Researcher: The target is a flavin reductase from Burkholderiales.

Target sequence: MNSALPTSVLRSALPFSQREFRDALGQFATGVTIITARSAEGHAVGSTVSSFNALSLAPSLVLWSLGLKANSLPVFRHCTHYAIHVLAASQKPLAELFARKGADRFSHTPHHDSEHGVPLLEGCSAVFECRNLRQHEEGDHLLFIGEVDRCEHHTDRAPLLYHSGHMHAHGFVR

Starting minibinder: SELEEYEFQLLVKRTLMAQLIFDIGIAENDPEPDEEELRELERQFDNAMLRYFAVLAEYEEAKAQ

Computed backbone of the complex, before any changes:
């Protein structure tokens, strides 16, 4: 597999820099999610994640990734269930809170527990309750594949958008 | 199948790049930027990008057979 070649050889084959490619990709707007779980000791964890994507409809699979150095990684690696929250535009402060290192994420964040004890955040545009099906270590990240057990959505809550390195808390016109 | 495995690997690399773009943006806009962390994230993005295009080249070769 040519992917095992030295990076110097791989780079010489590309007509653009890493910075050029990253900047171009930044023009593709995405949603913003917060993913939550609970440790075996009962501690709630959560992280703001932009890598969420659908993988399959039958079975209903989703994927996302988390860096290996993330403080929440041990909980997500071993939890049986987690929840993925597509954030509403009004929830930009929440996205910032869950992205900030060392933050107190849950003391002032309205939530309730799923039947599996997973924190479910309130006010989101959509929620996917997932079984933690598989993980794959890929470089400096752990990729998660989840099987969706339950989902809901609220079309009256415009989604939070990430574009050009910034979160944009504006609605969209139907 | 071999083509489905390549397609999965491309999706994995895209997923990593999407997350790294977000993480770099957060780190760049932090009120107290950590330059060592930013350099490491940028190195990780560069590696993911190069490996993505390497897998893409193999995928295109496999489709041509």
């Amino acid at each position: 597999m040519n992917s095992a070649l030295p990076t110097s050889v791989l780079r010489s084959a590309l007509p653009f820099s890493q910075r050029e490619f990253r900047d171009a990709l930044g023009q593709f707007a995405t949603g913003v999610t917060i993913i939550t779980a609970r440790s075996a000791e009962g501690h709630a964890v959560g992280s703001t994640v932009s890598s969420f994507n659908a993988l399959s409809l039958a079975p209903s699979l989703v994927l996302w990734s988390l860096g290996l150095k993330a403080n929440s990684l041990p909980v997500f690696r071993h939890c049986t269930h987690y929840a993925i929250h597509v954030l509403a535009a009004s929830q930009k402060p929440l996205a910032e809170l869950f992205a900030r290192k060392g933050a107190d994420r849950f003391s002032h964040t309205p939530h309730h527990d799923s039947e599996h004890g997973v924190p479910l955040l309130e006010g989101c545009s959509a929620v996917f309750e997932c079984r933690n099906l598989r993980q794959h270590e890929e470089g400096d990240h752990l990729l998660f594949i989840g099987e969706v057990d339950r989902c809901e959505h609220h079309t009256d809550r415009a989604p939070l958008l990430y574009h050009s390195g910034h979160m944009h808390a504006h609605g969209f016109v139907r | 199948s071999e083509l489905e495995e390549y397609e999965f690997q491309l999706l994995v690399k895209r997923t990593l790049m999407a997350q790294l773009i977000f993480d770099i943006g957060i780190a760049e806009n932090d009120p107290e930027p950590d330059e060592e962390e930013l350099r490491e994230l940028e190195r990780q993005f560069d590696n993911a990008m190069l490996r993505y295009f390497a897998v893409l080249a193999e995928y295109e070769e496999a489709k041509a057979q």

Modeller: All structures and binding outcomes here are computed, and none has been measured in an experiment.

Researcher: The first round changes the binder's lysine 13 to histidine, phenylalanine 22 to leucine and arginine 51 to lysine. What happens?

Modeller: The set is predicted to be neutral, so the starting design remains the reference, the best so far. His13 touches target Glu138 without the old salt bridge, while Lys51 gives up backbone hydrogen bonds near the target's N-terminus and pairs with Glu138 instead. Leu22 still covers target Thr48, Ser50 and Tyr162 and adds Val49, suggesting that an aromatic ring is dispensable there.

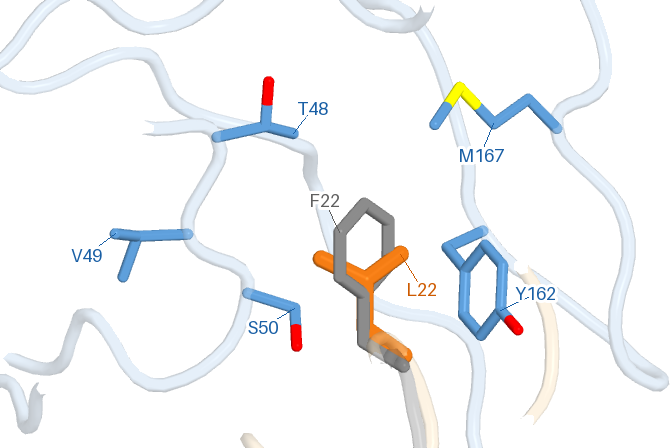
Binder phenylalanine 22 (gray) to leucine (orange), with target Thr48, Val49, Ser50 and Tyr162 in blue. Throughout, dashed lines are the polar contacts of just the one model drawn; the text follows the consensus of the predictions, so the two can differ.

Researcher: What about phenylalanine 22 to serine, methionine 49 to glutamate and glutamate 58 to leucine?

Modeller: They are predicted to weaken binding severely. No reliable bound arrangement emerges, so the new contacts are unknown. In the reference, binder Met49 lies against target Gln18 and Phe21. Placing a charge there while shrinking binder Phe22 plausibly costs hydrophobic packing.

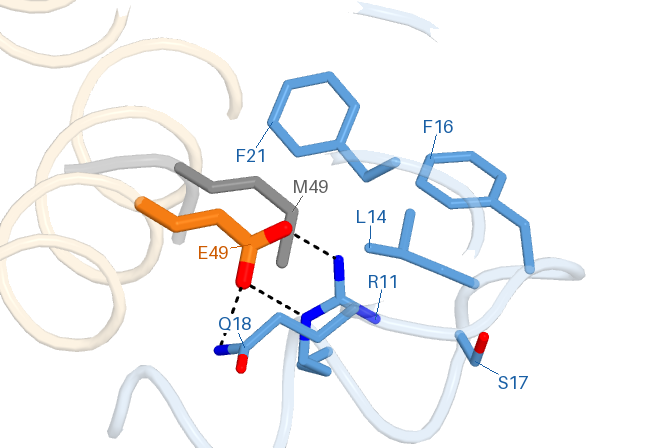
Binder methionine 49 to glutamate, beside target Leu14, Phe16, Gln18 and Phe21.

Researcher: And valine 12 to leucine, glutamine 19 to threonine and phenylalanine 53 to tyrosine?

Modeller: The modelled interface deteriorates sharply, and again the binder cannot be placed with confidence. Its Gln19 normally hydrogen-bonds to the target loop at Ser50 and Ser51. Threonine may be too short to reach, though either other mutation could be responsible.

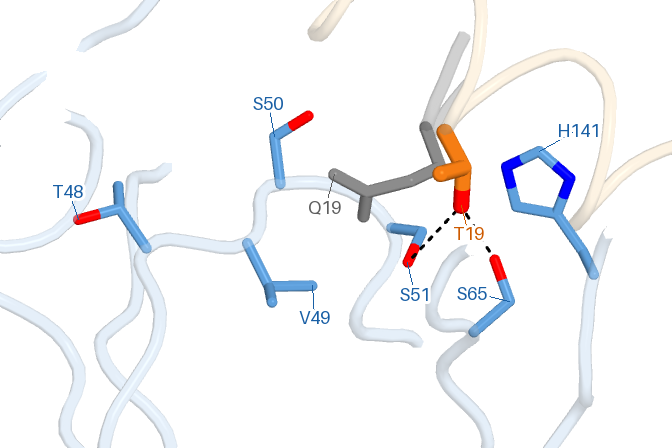
Binder glutamine 19 to threonine, near target Val49, Ser50 and Ser51.

Researcher: Next come leucine 16 to isoleucine, glutamine 19 to glutamate and aspartate 46 to glutamate.

Modeller: Computed binding goes up, and this design becomes the reference. Ile16 stays against target Glu138 and His141, and Glu19 retains the hydrogen bonds to target Ser50 and Ser51. The longer Glu46 keeps the salt bridge to target Arg11 and now also rests against it. Elsewhere, binder Glu37 pairs with target Lys101, while binder Ala18 and Glu42 lose backbone hydrogen bonds. These modest shifts single out no one mutation.

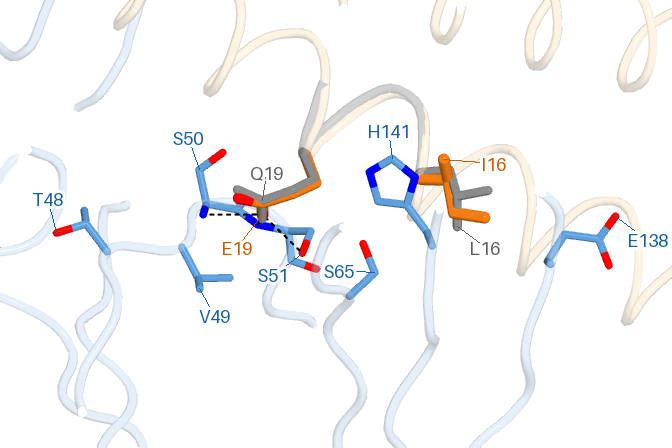
Binder glutamine 19 to glutamate and leucine 16 to isoleucine, with target Ser50, Ser51, Glu138 and His141.

Researcher: How do lysine 13 to arginine, phenylalanine 22 to serine and glutamate 40 to tyrosine fare?

Modeller: Together they are predicted to be damaging. Arg13 preserves the salt bridge to target Glu138. Tyr40 replaces a like-charge approach to target Asp140 with a hydrogen bond, but binder Arg43 loses its pairing with that aspartate. Ser22 hydrogen-bonds to target Ser50 yet leaves Thr48, and probably cannot replace the ring's nonpolar surface.

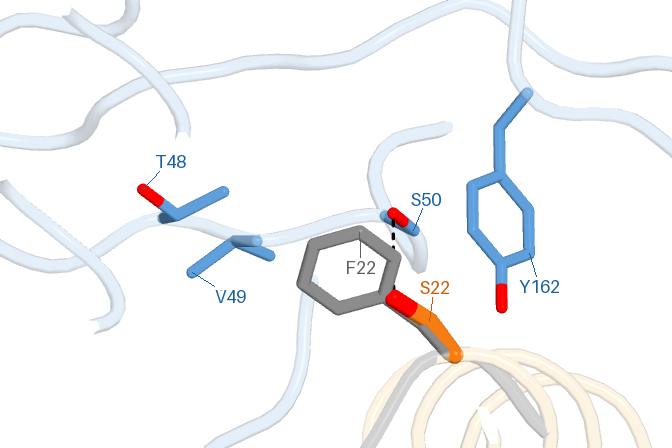
Binder phenylalanine 22 to serine, with target Thr48, Ser50 and Tyr162.

Researcher: What follows from leucine 11 to glutamate, lysine 13 to methionine and phenylalanine 53 to leucine?

Modeller: These are predicted to be tolerated, without displacing the reference. Glu11 still meets target Leu63. Met13 cannot form a salt bridge with target Glu138, but binder Arg51 takes one up, leaving the target's N-terminal segment. Leu53 holds target Leu14 and loses Phe16 and Phe21, so a smaller hydrophobic residue seems adequate there.

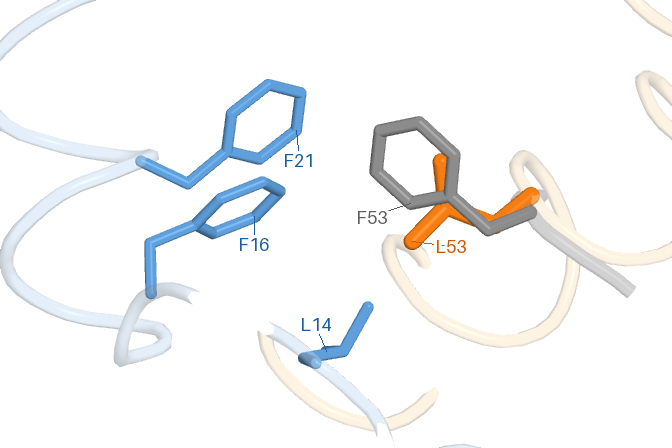
Binder phenylalanine 53 to leucine, beside target Leu14, Phe16 and Phe21.

Researcher: Then glutamate 19 to histidine, glycine 25 to serine and methionine 49 to tryptophan?

Modeller: Computed binding goes down steeply. His19 abandons target Ser50 and Ser51 for Ser65, Leu66 and His141. Ser25 bonds to the backbone of target Gly165 as binder Asn29 lets go of it, and Trp49 spreads onto target Leu14, Phe16 and Ser17. The lost loop bonds may outweigh these additions, or tryptophan may be too bulky.

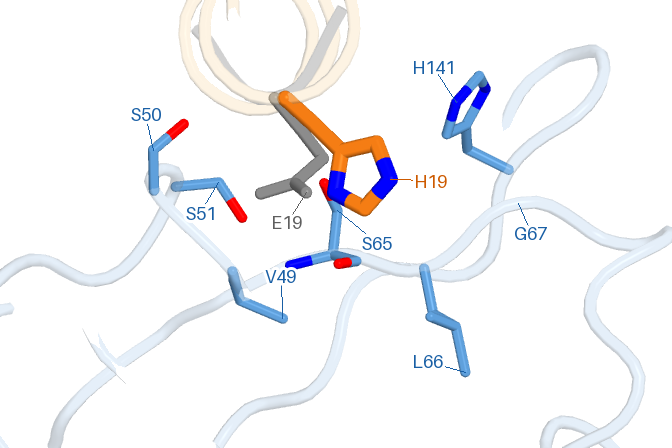
Binder glutamate 19 to histidine, among target Ser50, Ser51, Ser65, Leu66 and His141.

Researcher: What of glutamine 9 to methionine, lysine 13 to tyrosine and threonine 15 to asparagine?

Modeller: The modelled interface improves, and all three mutations enter the reference. Met9 reaches target Glu138, where glutamine had no stable partner, and Tyr13 trades the salt bridge with Glu138 for packing and a hydrogen bond. Asn15 remains against target Leu63, Trp64 and Leu143 while adding hydrogen bonds to Ser65 and the Ser51 backbone. An amide both donates and accepts such bonds, which may suit this polar edge, though its contribution is not isolated. Binder Arg51 loses its bonds to the target's N-terminal segment.

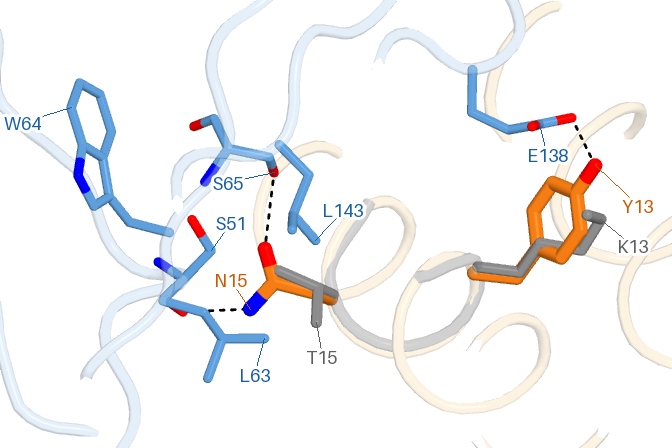
Binder threonine 15 to asparagine and lysine 13 to tyrosine, with target Ser51, Leu63, Ser65 and Glu138.

Researcher: The next round has phenylalanine 8 to tryptophan, isoleucine 26 to methionine and arginine 51 to lysine.

Modeller: Computed binding is essentially unchanged, and the reference stays. Trp8 adds target Leu143 to the existing His136 and Ile145 contacts, and Met26 shifts from target Ala99 to Met167. Lys51 has no lasting partner, but the arginine was only grazing target Ser3, so there was probably little to lose.

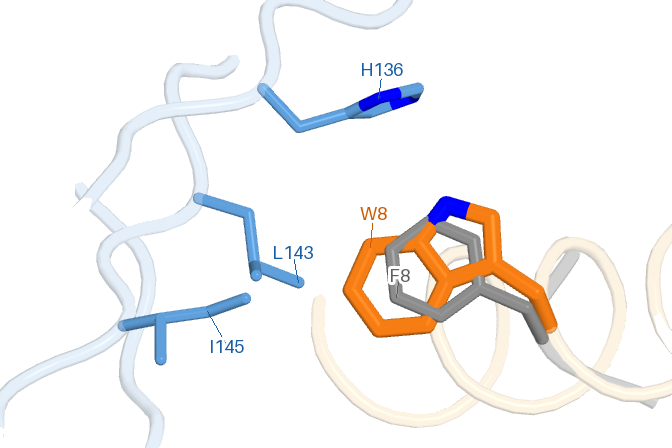
Binder phenylalanine 8 to tryptophan, near target His136, Leu143 and Ile145.

Researcher: And methionine 9 to phenylalanine, phenylalanine 22 to arginine and leucine 50 to isoleucine?

Modeller: That combination is predicted to be strongly deleterious. Phe9 only brushes target Glu138, and Ile50 loses leucine's hold on target Leu10, Arg11 and Leu14. Arg22 bonds to the backbone of target Thr48, but binder Ile21 loses its backbone bond to target Tyr162, and binder Ile26 leaves target Ala99. A long, charged side chain at 22 may unsettle its neighbours.

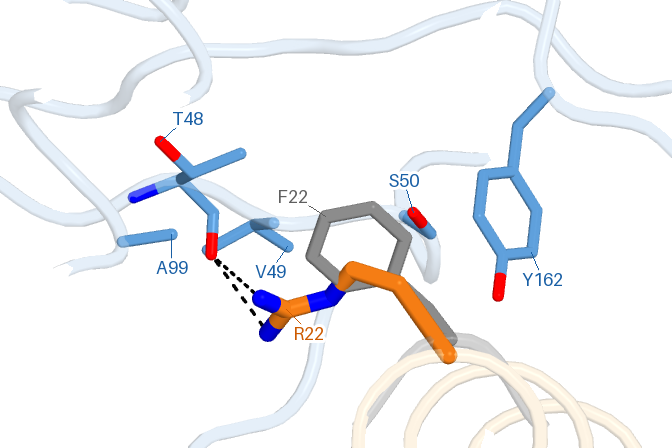
Binder phenylalanine 22 to arginine, with target Thr48, Ser50, Ala99 and Tyr162.

Researcher: What if phenylalanine 22 to arginine comes with tyrosine 13 to leucine and leucine 50 to valine?

Modeller: This is predicted to weaken binding, though less drastically. Leu13 loses the hydrogen bond to target Glu138, while Val50 touches target Thr7, Leu10 and Arg11 but misses Leu14. Arg22 bonds to target Thr48 and Ser50, yet the same neighbouring contacts disappear again, which supports the idea that arginine fits poorly.

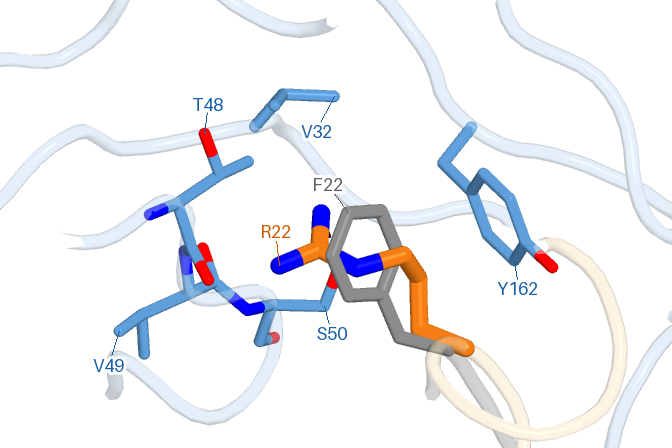
Binder phenylalanine 22 to arginine, beside target Val32, Thr48, Ser50 and Tyr162.

Researcher: How about leucine 20 to tyrosine, glutamate 46 to alanine and methionine 49 to alanine?

Modeller: The modelled interface deteriorates badly. Ala46 cannot pair with target Arg11, and Ala49 keeps target Phe21 but loses Gln18. Tyr20 hydrogen-bonds to target Asp140, while binder Arg43 and Gln44 disengage from it. Trimming the binder's second helix probably loosens its grip, although the rearrangement around Asp140 could also matter.

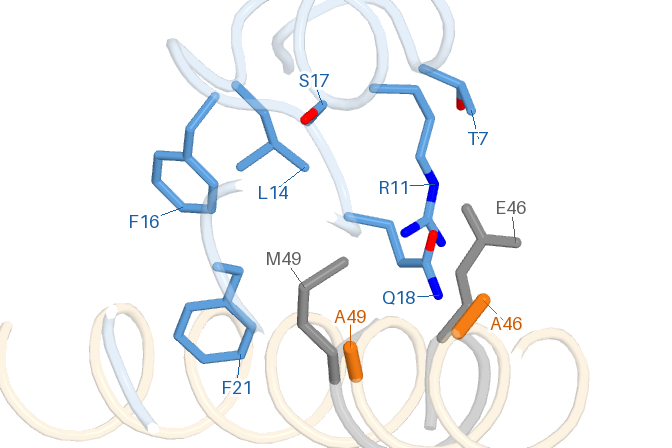
Binder methionine 49 to alanine and glutamate 46 to alanine, with target Arg11, Gln18 and Phe21.

Researcher: What do asparagine 15 to aspartate, glutamine 44 to lysine and leucine 50 to aspartate do?

Modeller: Computed binding goes down. Asp15 still bonds to target Ser65 but loses the Ser51 backbone bond and the Trp64 contact, perhaps because it lacks the amide's donor. Lys44 simply stays against target Asp140. Asp50 gains a salt bridge to target Arg11 while giving up Leu10 and Leu14, likely a poor exchange on a hydrophobic patch.

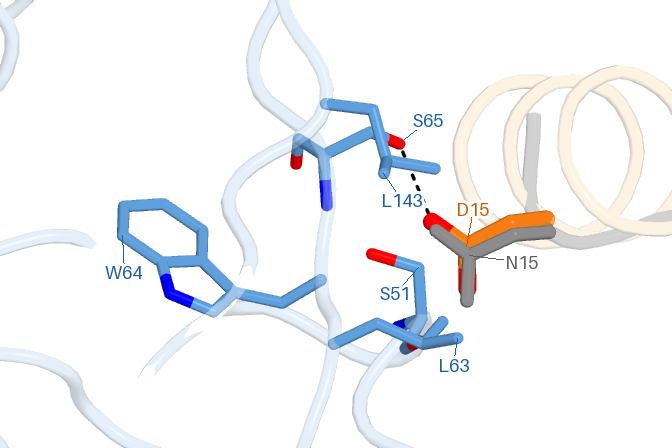
Binder asparagine 15 to aspartate, among target Ser51, Leu63, Trp64 and Ser65.

Researcher: Next are phenylalanine 8 to tryptophan, alanine 18 to threonine and glutamate 19 to glutamine.

Modeller: They are predicted to be neutral and are not carried forward. Trp8 keeps target His136 and Ile145, and Thr18 makes a backbone hydrogen bond to target Ser50. Gln19 reproduces glutamate's bonds to target Ser50 and Ser51, suggesting that reach and hydrogen bonding matter more here than negative charge.

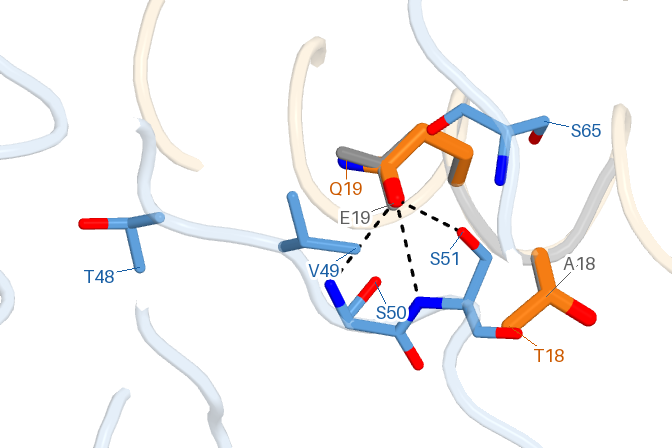
Binder glutamate 19 to glutamine and alanine 18 to threonine, with target Val49, Ser50 and Ser51.

Researcher: And tyrosine 6 to arginine, glutamate 19 to lysine and phenylalanine 53 to serine?

Modeller: The round is predicted to be deleterious. Arg6 loses contact with target Met1, and Ser53 scarcely reaches target Leu14, leaving Phe16 and Phe21 altogether. Lys19 lies against target Val49 and Leu66 without the loop hydrogen bonds, plausibly because its charged amine cannot accept them. Any of these losses could contribute.

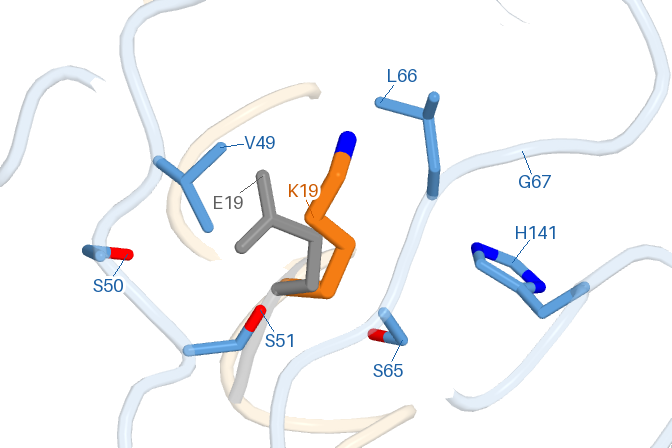
Binder glutamate 19 to lysine, near target Val49, Ser50, Ser51 and Leu66.

Researcher: What about phenylalanine 22 to leucine, leucine 50 to tyrosine and phenylalanine 53 to tyrosine?

Modeller: They are predicted to weaken binding. Leu22 makes the same contacts as when it was tolerated, so suspicion falls on the tyrosines. Tyr50 exchanges target Leu10 for Thr7, and Tyr53 loses target Phe21. Binder Ile21 also slips off target Arg22. Larger, hydroxyl-bearing side chains may sit awkwardly on this nonpolar surface.

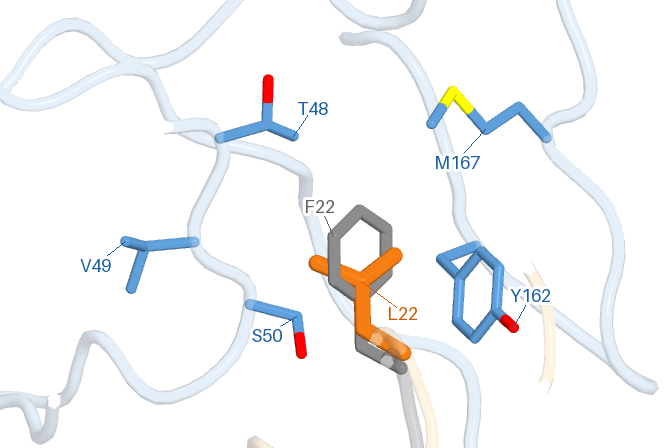
Binder phenylalanine 22 to leucine, with target Thr48, Val49, Ser50 and Tyr162.

Researcher: Which design comes out best overall?

Modeller: The one from the eighth round, which has a confidently modelled interface and better predicted binding than the start. It carries glutamine 9 to methionine, lysine 13 to tyrosine, threonine 15 to asparagine, leucine 16 to isoleucine, glutamine 19 to glutamate and aspartate 46 to glutamate.

Final sequence: SELEEYEFMLLVYRNIMAELIFDIGIAENDPEPDEEELRELERQFENAMLRYFAVLAEYEEAKAQ

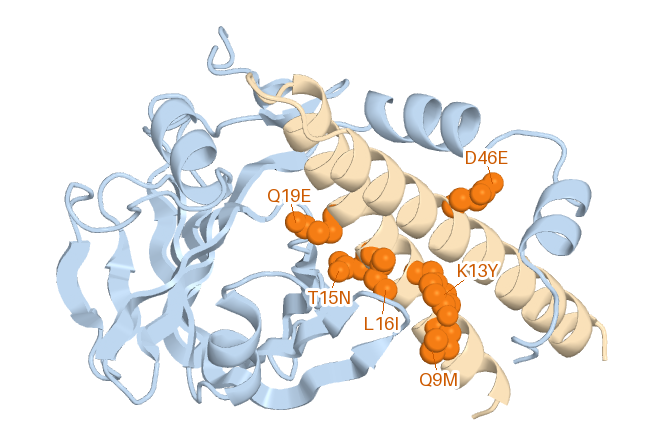
The whole final complex, with the target pale blue, the binder pale orange and side chains that differ from the start as orange spheres.

Researcher: So what does this target want from a binder?

Modeller: Since mutations came in groups, each preference is an inference. On the binder's first helix, the predictions favor glutamate or glutamine at 19 to bond with target Ser50 and Ser51, asparagine at 15 to link target Ser51 and Ser65, and phenylalanine or leucine at 22 against target Thr48 and Tyr162. Binder Met9, Tyr13 and Ile16 gather around target Glu138, where a salt bridge from 13 appears optional.

On the second helix, they favor an acid at 46 facing target Arg11, methionine at 49 against target Gln18 and Phe21, leucine at 50 on target Leu10 and Leu14, and phenylalanine or leucine at 53. Binder positions 8 and 51 accept conservative swaps. The predictions argue against threonine, histidine or lysine at 19, serine or arginine at 22, and replacing Met49 or Leu50. Designs that gain a hydrogen bond or salt bridge while surrendering hydrophobic packing at 22 or 50 are repeatedly predicted to bind less well.